Engineer: A lysine juts from a helix of our target, a DUF2524 family protein from Bacillaceae, into a cluster of acidic side chains on an antibody Fv.

The target sequence is: MDKDEQAHKEFLEEQLQWCKEQDCVLAEIEIKLHEMKKIAQYALNHELTAIEIEQFNAQLNELKVEVHFLEKQLHSVVH

The starting Fv is: VH: EVQLVQSGAEVKKPGESLKISCKGSGYTFTSSLIGWVRQMPGKGLEWMGIISPGKGEARYSPSFQGQVTISADKSITTAYLQWSSLKASDTAMYYCARELIILSESGVDLWGQGTLVTVSS VL: DIVMTQTPLSSPVTLGQPASISCRSSQSIVNIIGRTLLSWLQQRPGQPPRLLIYEVSNRASGVPDRFSGSGAGTDFTLKISRVEAEDVGVYYCMQTLVDPDTFGGGTKVEIK

Predicted complex (target, then binder):
């Protein structure tokens, strides 16, 4: 295997690792978005007290921040 | 009142350690991110890193990785920026800023007043 | 890193005249739910930065309506319809989609 073939193989192996890492982050985002959907669906289907509304909004805002923090990792470049 | 209040100006010598603080008040501290920004004299803004106070996880710009430590103590709603060994080139204004994304708002909407750090021999 | 390229570097303006500042991102800054995470900041002399515009075109609370933002794709514009003395300062675009957050190089607005 010449040096160009070895360099190409190493590049492909790095791309595979990058894909695995991105896939892991996407899976975590999906879990968080699903949690947000459940909270919103419950709130739409029930009469909530003012306290319950505040609690659900706090949960949703925390989940939004978590998704934002996870998403910031998705565009990393592989070397 | 919703605000970020930073610790006061510092005058230091090269090689000394330093930890500056940013206290958030008037909002739920764990529902946003806190970033640190450097502005060298007469220069633009540079993002140093960010922390999730809820998770306690910090991430750094490549230029600052290994140069500083970002931390938070959510029990007193305070974020920190610290150096183990200051250099003269660390002379700058340092800002903390809140980064959020909620239903009707996003961006870096709240800024501390700044902490001037002067490092000279 | 996402590079934010701002032009011009300096914008001397006659009082009461318009100013226009351009910013280009090196890649898309649209998040997974379709929000474009482009902000404009103002830094008056001797003051910390202040959020003017979030998500391309939304004015932050307390920002006068003479400030407007627009954009398509990776090209964004901040406009000041009639520059006032209090608008003197440095303006930055900023993306908050991808770590590290990045700023444009800044545009100094000054009265000539």
């Amino acid at each position: 295997m010449d040096k160009d073939e070895q360099a190409h193989k190493e590049f492909l192996e790095e791309q595979l690792q990058w894909c695995k890492e991105q896939d892991c982050v996407l899976a975590e985002i999906e879990i968080k978005l699903h949690e947000m959907k459940k909270i919103a669906q419950y709130a739409l289907n029930h009469e909530l007290t003012a306290i319950e509304i505040e609690q659900f909004n706090a949960q949703l805002n925390e989940l939004k921040v978590e998704v934002h923090f996870l998403e910031k990792q998705l565009h990393s470049v592989v070397h | 009142e919703v605000q970020l209040v930073q610790s006061g100006a510092e005058v230091k010598k090269p090689g000394e350690s330093l930890k500056i603080s940013c206290k958030g008040s008037g909002y739920t501290f764990t529902s946003s991110l806190i970033g640190w920004v450097r502005q060298m004299p007469g220069k633009g803004l540079e993002w140093m890193g960010i922390i999730s106070p809820g998770k306690g996880e910090a991430r750094y710009s490549p230029s600052f990785q290994g140069q500083v430590t970002i931390s938070a103590d959510k029990s007193i709603t305070t974020a920190y920026l610290q150096w183990s060994s200051l250099k003269a080139s660390d002379t700058a204004m340092y800002y903390c800023a809140r980064e959020l994304i909620i239903l009707s708002e996003s961006g870096v909407d709240l800024w501390g007043q700044g902490t001037l750090v002067t490092v000279s021999s | 890193d996402i590079v934010m390229t701002q032009t011009p570097l300096s914008s001397p303006v006659t009082l009461g005249q318009p100013a226009s500042i351009s910013c280009r991102s090196s890649q898309s800054i649209v998040n997974i739910i379709g929000r474009t995470l482009l902000s404009w900041l103002q830094q008056r002399p001797g003051q910390p930065p202040r959020l003017l515009i979030y998500e391309v075109s939304n004015r932050a609370s307390g920002v006068p309506d003479r400030f407007s933002g627009s954009g398509a794709g990776t090209d964004f514009t901040l406009k000041i319809s009639r520059v006032e003395a209090e608008d003197v300062g440095v303006y930055y675009c900023m993306q908050t989609l991808v770590d590290p957050d990045t700023f444009g190089g800044g545009t100094k607005v000054e009265i000539k």

How do they meet?

Analyst: That lysine is target K72, which forms salt bridges with VH E99, VL D99 and VL D101. Nearby, target F69 lies against VH L33 and CDR-H2, while CDR-H3 reaches target N61 and H68. Numbering runs sequentially along each chain. All structures and changes in binding here are computed, with none measured. Each round makes a swap in the best design so far, the parent, and is judged against it.

Engineer: What does VL I33F do?

Analyst: It is predicted to be strongly advantageous. The isoleucine in CDR-L1 has no steady hold on the target, whereas phenylalanine lies against target L33, M36 and V67. The larger ring probably reaches a hydrophobic patch that isoleucine leaves uncovered. Elsewhere, VH I50 meets target K72, VH I101 meets target V65, and VH L103 gains a backbone hydrogen bond to target N61, though VL V98 leaves target H75. This design becomes the parent.

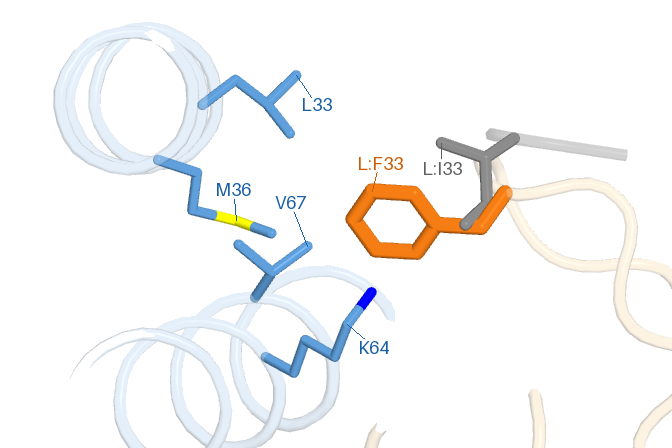
VL I33F beside target L33, M36, K64 and V67, with the old side chain gray, the new one orange and target residues blue. Throughout, dashed lines are the polar contacts of just the one model drawn; the text goes by what most predictions agree on, which may be fewer bonds.

Engineer: And VH S52L, in CDR-H2?

Analyst: That swap is predicted to be tolerated, with little change either way. Serine already touches target F69, and leucine does the same, while VH K55 loses its contact with that ring. The added hydrophobic bulk finds no new partner, and the parent keeps serine.

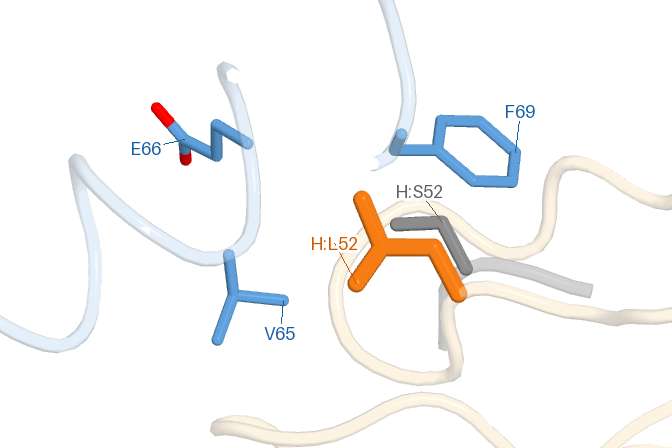
VH S52L with target V65, E66 and F69.

Engineer: How does VH L33F fare?

Analyst: It is predicted to be severely damaging. In the parent, this CDR-H1 leucine nestles among target V65, F69 and K72. With phenylalanine, the complex cannot be modelled with confidence, so there are no new contacts to read. My inference is that the space suits leucine and cannot take a broad, rigid ring. Leucine stays.

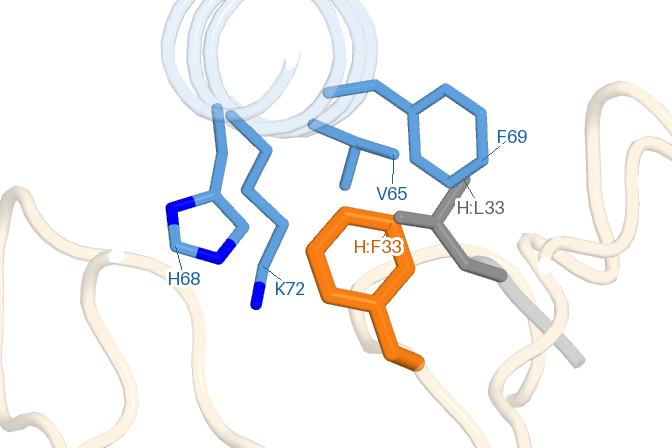
VH L33F with target V65, H68, F69 and K72.

Engineer: What about VH S52Y?

Analyst: Tyrosine is predicted to be tolerated, leaving the design level with the parent. It extends beyond target F69 to V65 and E66, and VL T96 gains a backbone hydrogen bond to target K72. However, VH I50 parts from target K72 and VH K55 from target F69. The gains and losses may cancel, and the swap is not kept.

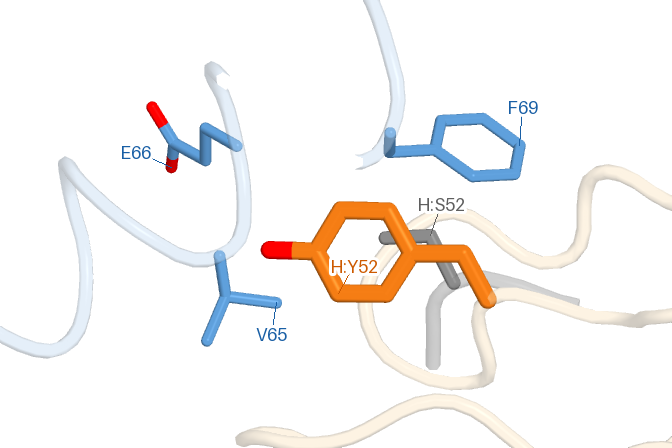
VH S52Y beside target V65, E66 and F69.

Engineer: In CDR-L3, what happens with VL T96Q?

Analyst: This one is predicted to be highly damaging. Threonine only grazes target H68 and K72, while the glutamine variant makes a backbone hydrogen bond to K72. Contacts between VH K55 and target F69, and between VL I32 and target V67, disappear. These shifts do not readily explain so large a drop, although a longer side chain might crowd the lysine's surroundings. The parent is unchanged.

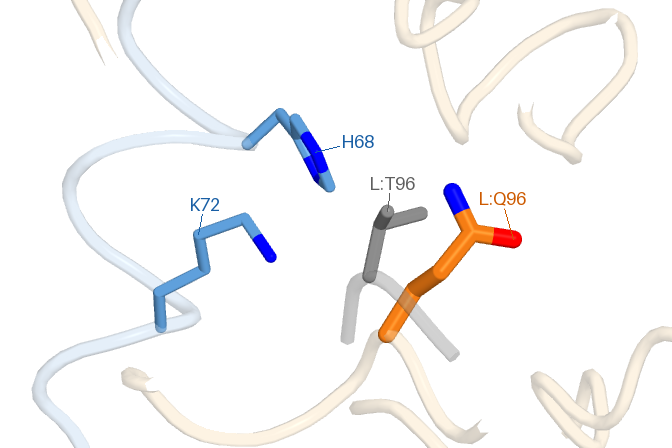
VL T96Q with target H68 and K72.

Engineer: What comes of VH I101N, in CDR-H3?

Analyst: Against this parent, it is predicted to be strongly damaging. Isoleucine rests on target V65 and H68. Asparagine keeps the V65 contact and hydrogen-bonds to target N61, but lets go of H68. Among other changes, VH L103 loses its backbone hydrogen bond to target N61. The new polar contact seems a poor exchange for the packing and loop anchoring given up, so isoleucine remains.

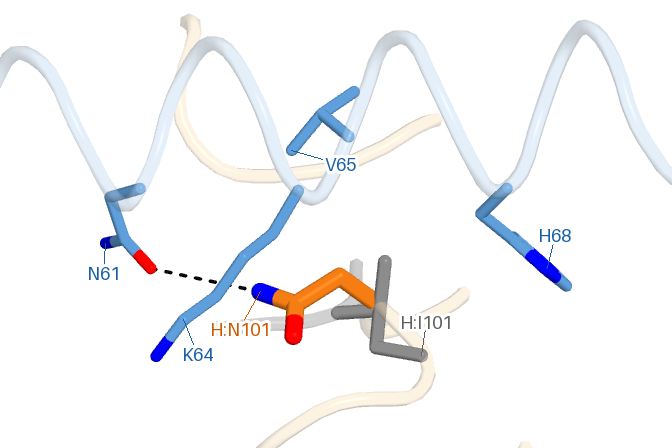
VH I101N among target N61, K64, V65 and H68.

Engineer: How about VL R35E?

Analyst: Reversing this charge is predicted to be advantageous. The CDR-L1 arginine puts a positive charge near target K64, and glutamate replaces that likely repulsion with a salt bridge. CDR-H3 adjusts too: VH I101 now touches target K64, VH I102 makes a backbone hydrogen bond to it, and VH L103 trades it for target L60. VL I32 loses contact with target V67. The new parent carries VL I33F + VL R35E.

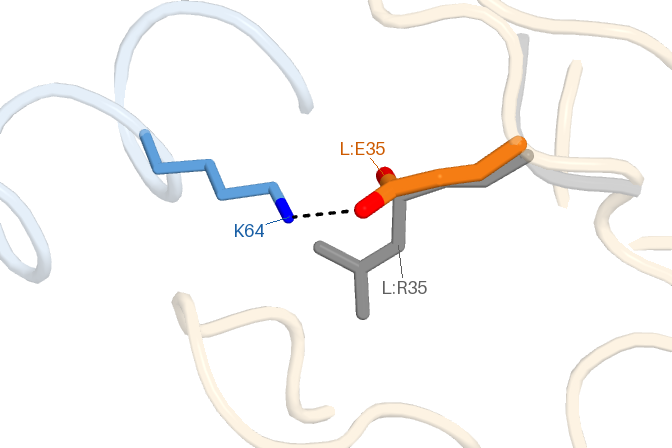
VL R35E next to target K64.

Engineer: What does VL D101Y do?

Analyst: It is predicted to be very damaging. This CDR-L3 aspartate forms a salt bridge with target K72, and the tyrosine variant yields no reliable bound arrangement. Tyrosine removes a negative charge and adds a bulky ring to the acidic cluster, and either could be responsible. The parent retains aspartate.

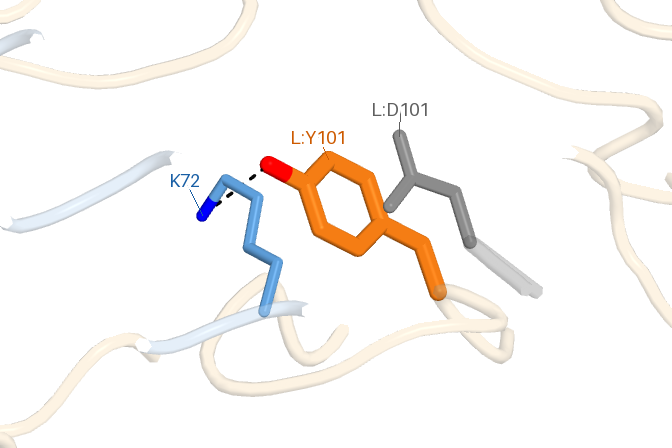
VL D101Y next to target K72.

Engineer: And VH I101N on the current parent?

Analyst: This time it is predicted to be tolerated. Isoleucine contacts target K64, V65 and H68, whereas asparagine hydrogen-bonds to K64 and stays against H68. VL I32 regains target V67, and VL Q27 loses a hydrogen bond to target S76. The parents in the two asparagine rounds differ only by VL R35E, so the glutamate may steady target K64 and the neighbouring loop enough to accommodate the swap. With no clear gain, it is not carried forward.

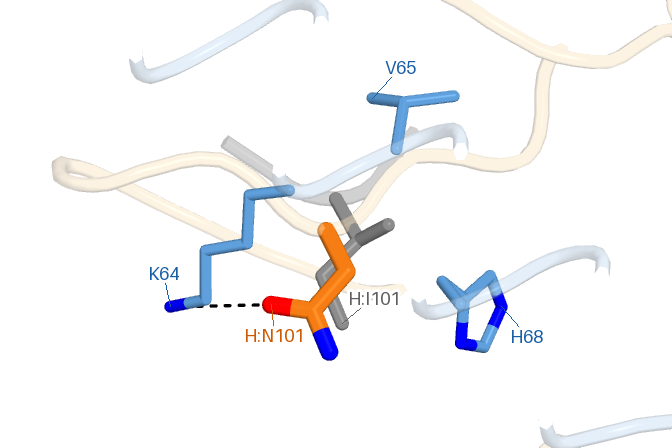
VH I101N with target K64, V65 and H68.

Engineer: Where does VL D99K leave the design?

Analyst: The swap is predicted to be severely damaging. The CDR-L3 aspartate lies against target K72, pairs with its charge and shares a hydrogen bond with it between backbones. With lysine there, no trustworthy placement of the Fv emerges. Setting a positive charge against target K72 plausibly turns attraction into repulsion. Aspartate stays.

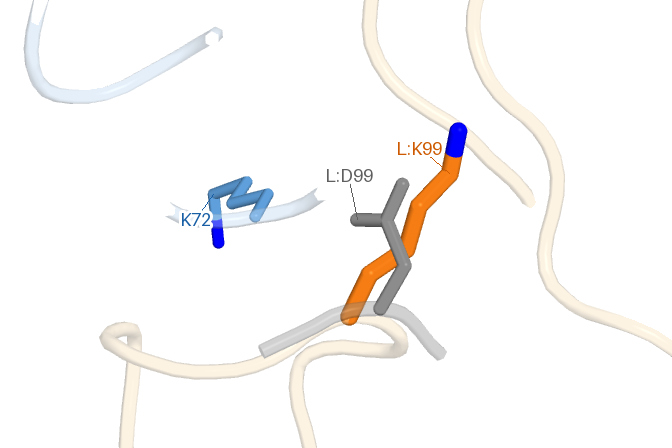
VL D99K beside target K72.

Engineer: In the same loop, what about VL L97G?

Analyst: Removing the side chain is predicted to be tolerated. Leucine leans on target E71, while glycine only brushes E71 and K72. That packing apparently contributes little, perhaps because a charged glutamate is a modest partner for leucine. The parent stands.

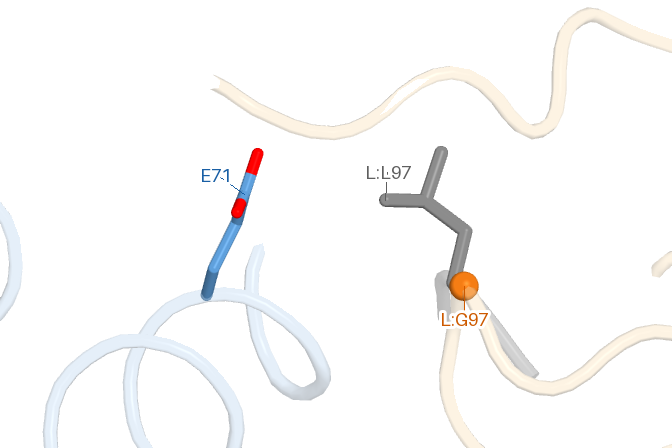
VL L97G with target E71.

Engineer: What happens with VH S31A?

Analyst: It is predicted to be neutral. Serine and alanine alike merely skim target V65 from CDR-H1, so the hydroxyl seems to have no job at the interface. Serine is retained.

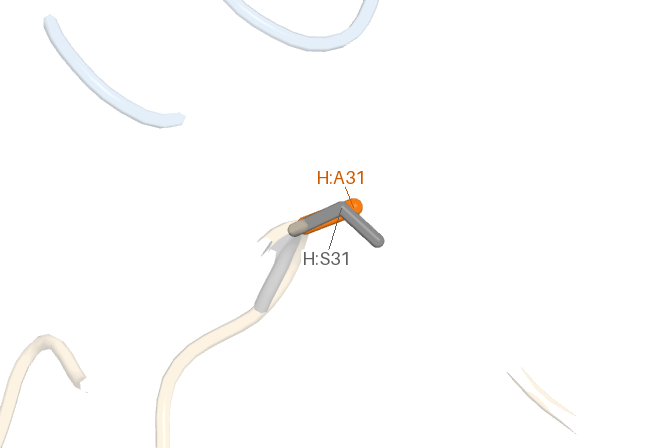
VH S31A, with no target residue close enough to be drawn.

Engineer: How does VH I102V compare with the parent?

Analyst: Valine is predicted to be tolerated, with no real change. Both residues sit against target N61 and make a backbone hydrogen bond to target K64. Shortening the side chain by a carbon leaves those CDR-H3 contacts intact, which probably explains the result. The parent keeps isoleucine.

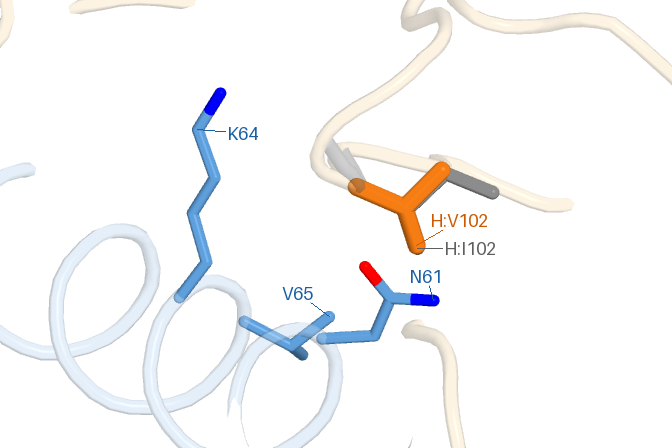
VH I102V with target N61, K64 and V65.

Engineer: And next door, VH L103F?

Analyst: This swap is predicted to be tolerated, without benefit. Leucine touches target L60, and phenylalanine spreads across target M36, L60 and K64, preserving the backbone hydrogen bond to target N61. VL F33 already contacts target M36 and K64, so another ring may have little left to contribute. Leucine is kept.

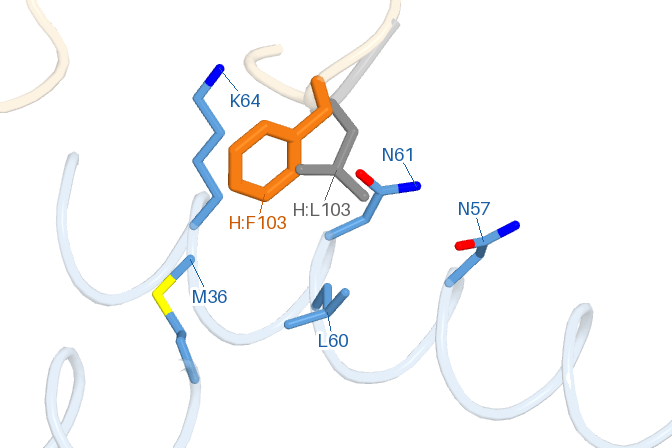
VH L103F among target M36, N57, L60, N61 and K64.

Engineer: What does VH I101V give?

Analyst: The smaller side chain is predicted to be tolerated. Valine holds on to target K64 and H68 but gives up isoleucine's contact with V65. Together with asparagine on this same parent, it suggests that reaching target V65 from here is dispensable while the other contacts hold. The parent does not change.

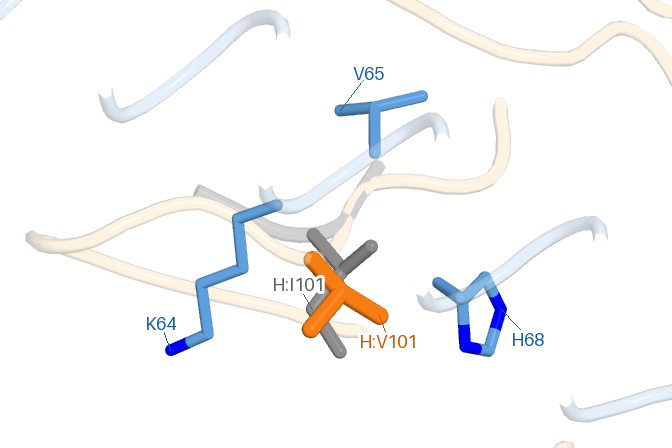
VH I101V beside target K64, V65 and H68.

Engineer: What about VH S52L, now that the parent has VL E35?

Analyst: Again it is predicted to be tolerated. Leucine touches target F69, as serine does. VH K55 moves from target F69 to E66 and comes near the like charge of target K32, while VH E99 gains packing against target H68. These rearrangements bring no evident net benefit, and serine stays.

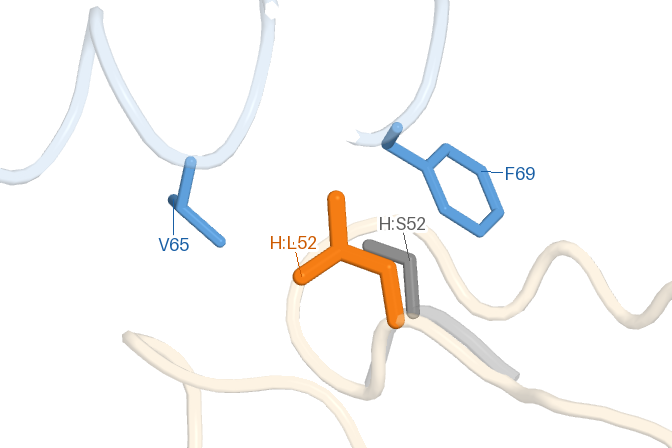
VH S52L with target V65 and F69.

Engineer: Which design comes out best overall?

Analyst: The one with VL I33F + VL R35E, a combination predicted to be strongly advantageous over the start, with a confidently modelled interface.

Its sequence is: VH: EVQLVQSGAEVKKPGESLKISCKGSGYTFTSSLIGWVRQMPGKGLEWMGIISPGKGEARYSPSFQGQVTISADKSITTAYLQWSSLKASDTAMYYCARELIILSESGVDLWGQGTLVTVSS VL: DIVMTQTPLSSPVTLGQPASISCRSSQSIVNIFGETLLSWLQQRPGQPPRLLIYEVSNRASGVPDRFSGSGAGTDFTLKISRVEAEDVGVYYCMQTLVDPDTFGGGTKVEIK

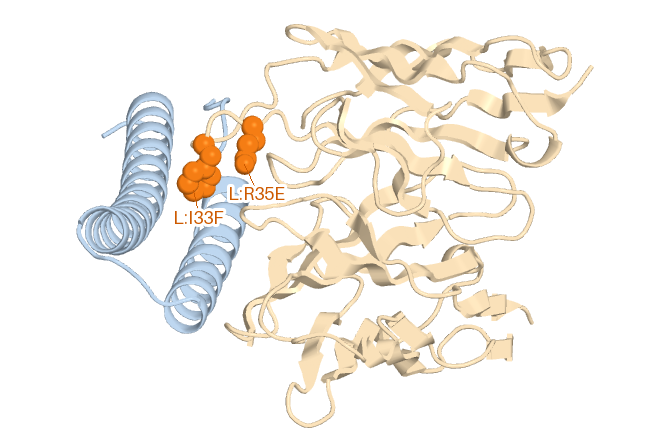
The whole final complex, with the target pale blue, the binder pale orange and the side chains from VL I33F + VL R35E as orange spheres.

Engineer: So what does this target want from a binder?

Analyst: The predictions favor acidic partners for its lysines and cover for its hydrophobic patch. Target K72 takes VL D99 and VL D101, along with VH E99, which no round tests. Target K64 prefers glutamate to arginine at VL 35. The patch of target L33, M36 and V67 suits a large aromatic side chain at VL 33, while the spot beside target V65 and F69 suits leucine at VH 33.

CDR-H3 adds packing and backbone hydrogen bonds along target L60 to H68. A branched hydrophobic residue looks safest at VH 101, since asparagine is tolerated only with VL E35 present. VH 31, 52, 102 and 103 and VL 97 accept the swaps tried without improving, even where contacts increase.

The predictions argue against phenylalanine at VH 33, glutamine in place of the compact VL T96, positive charges facing target K64 or K72, and replacing the VL aspartates that hold target K72.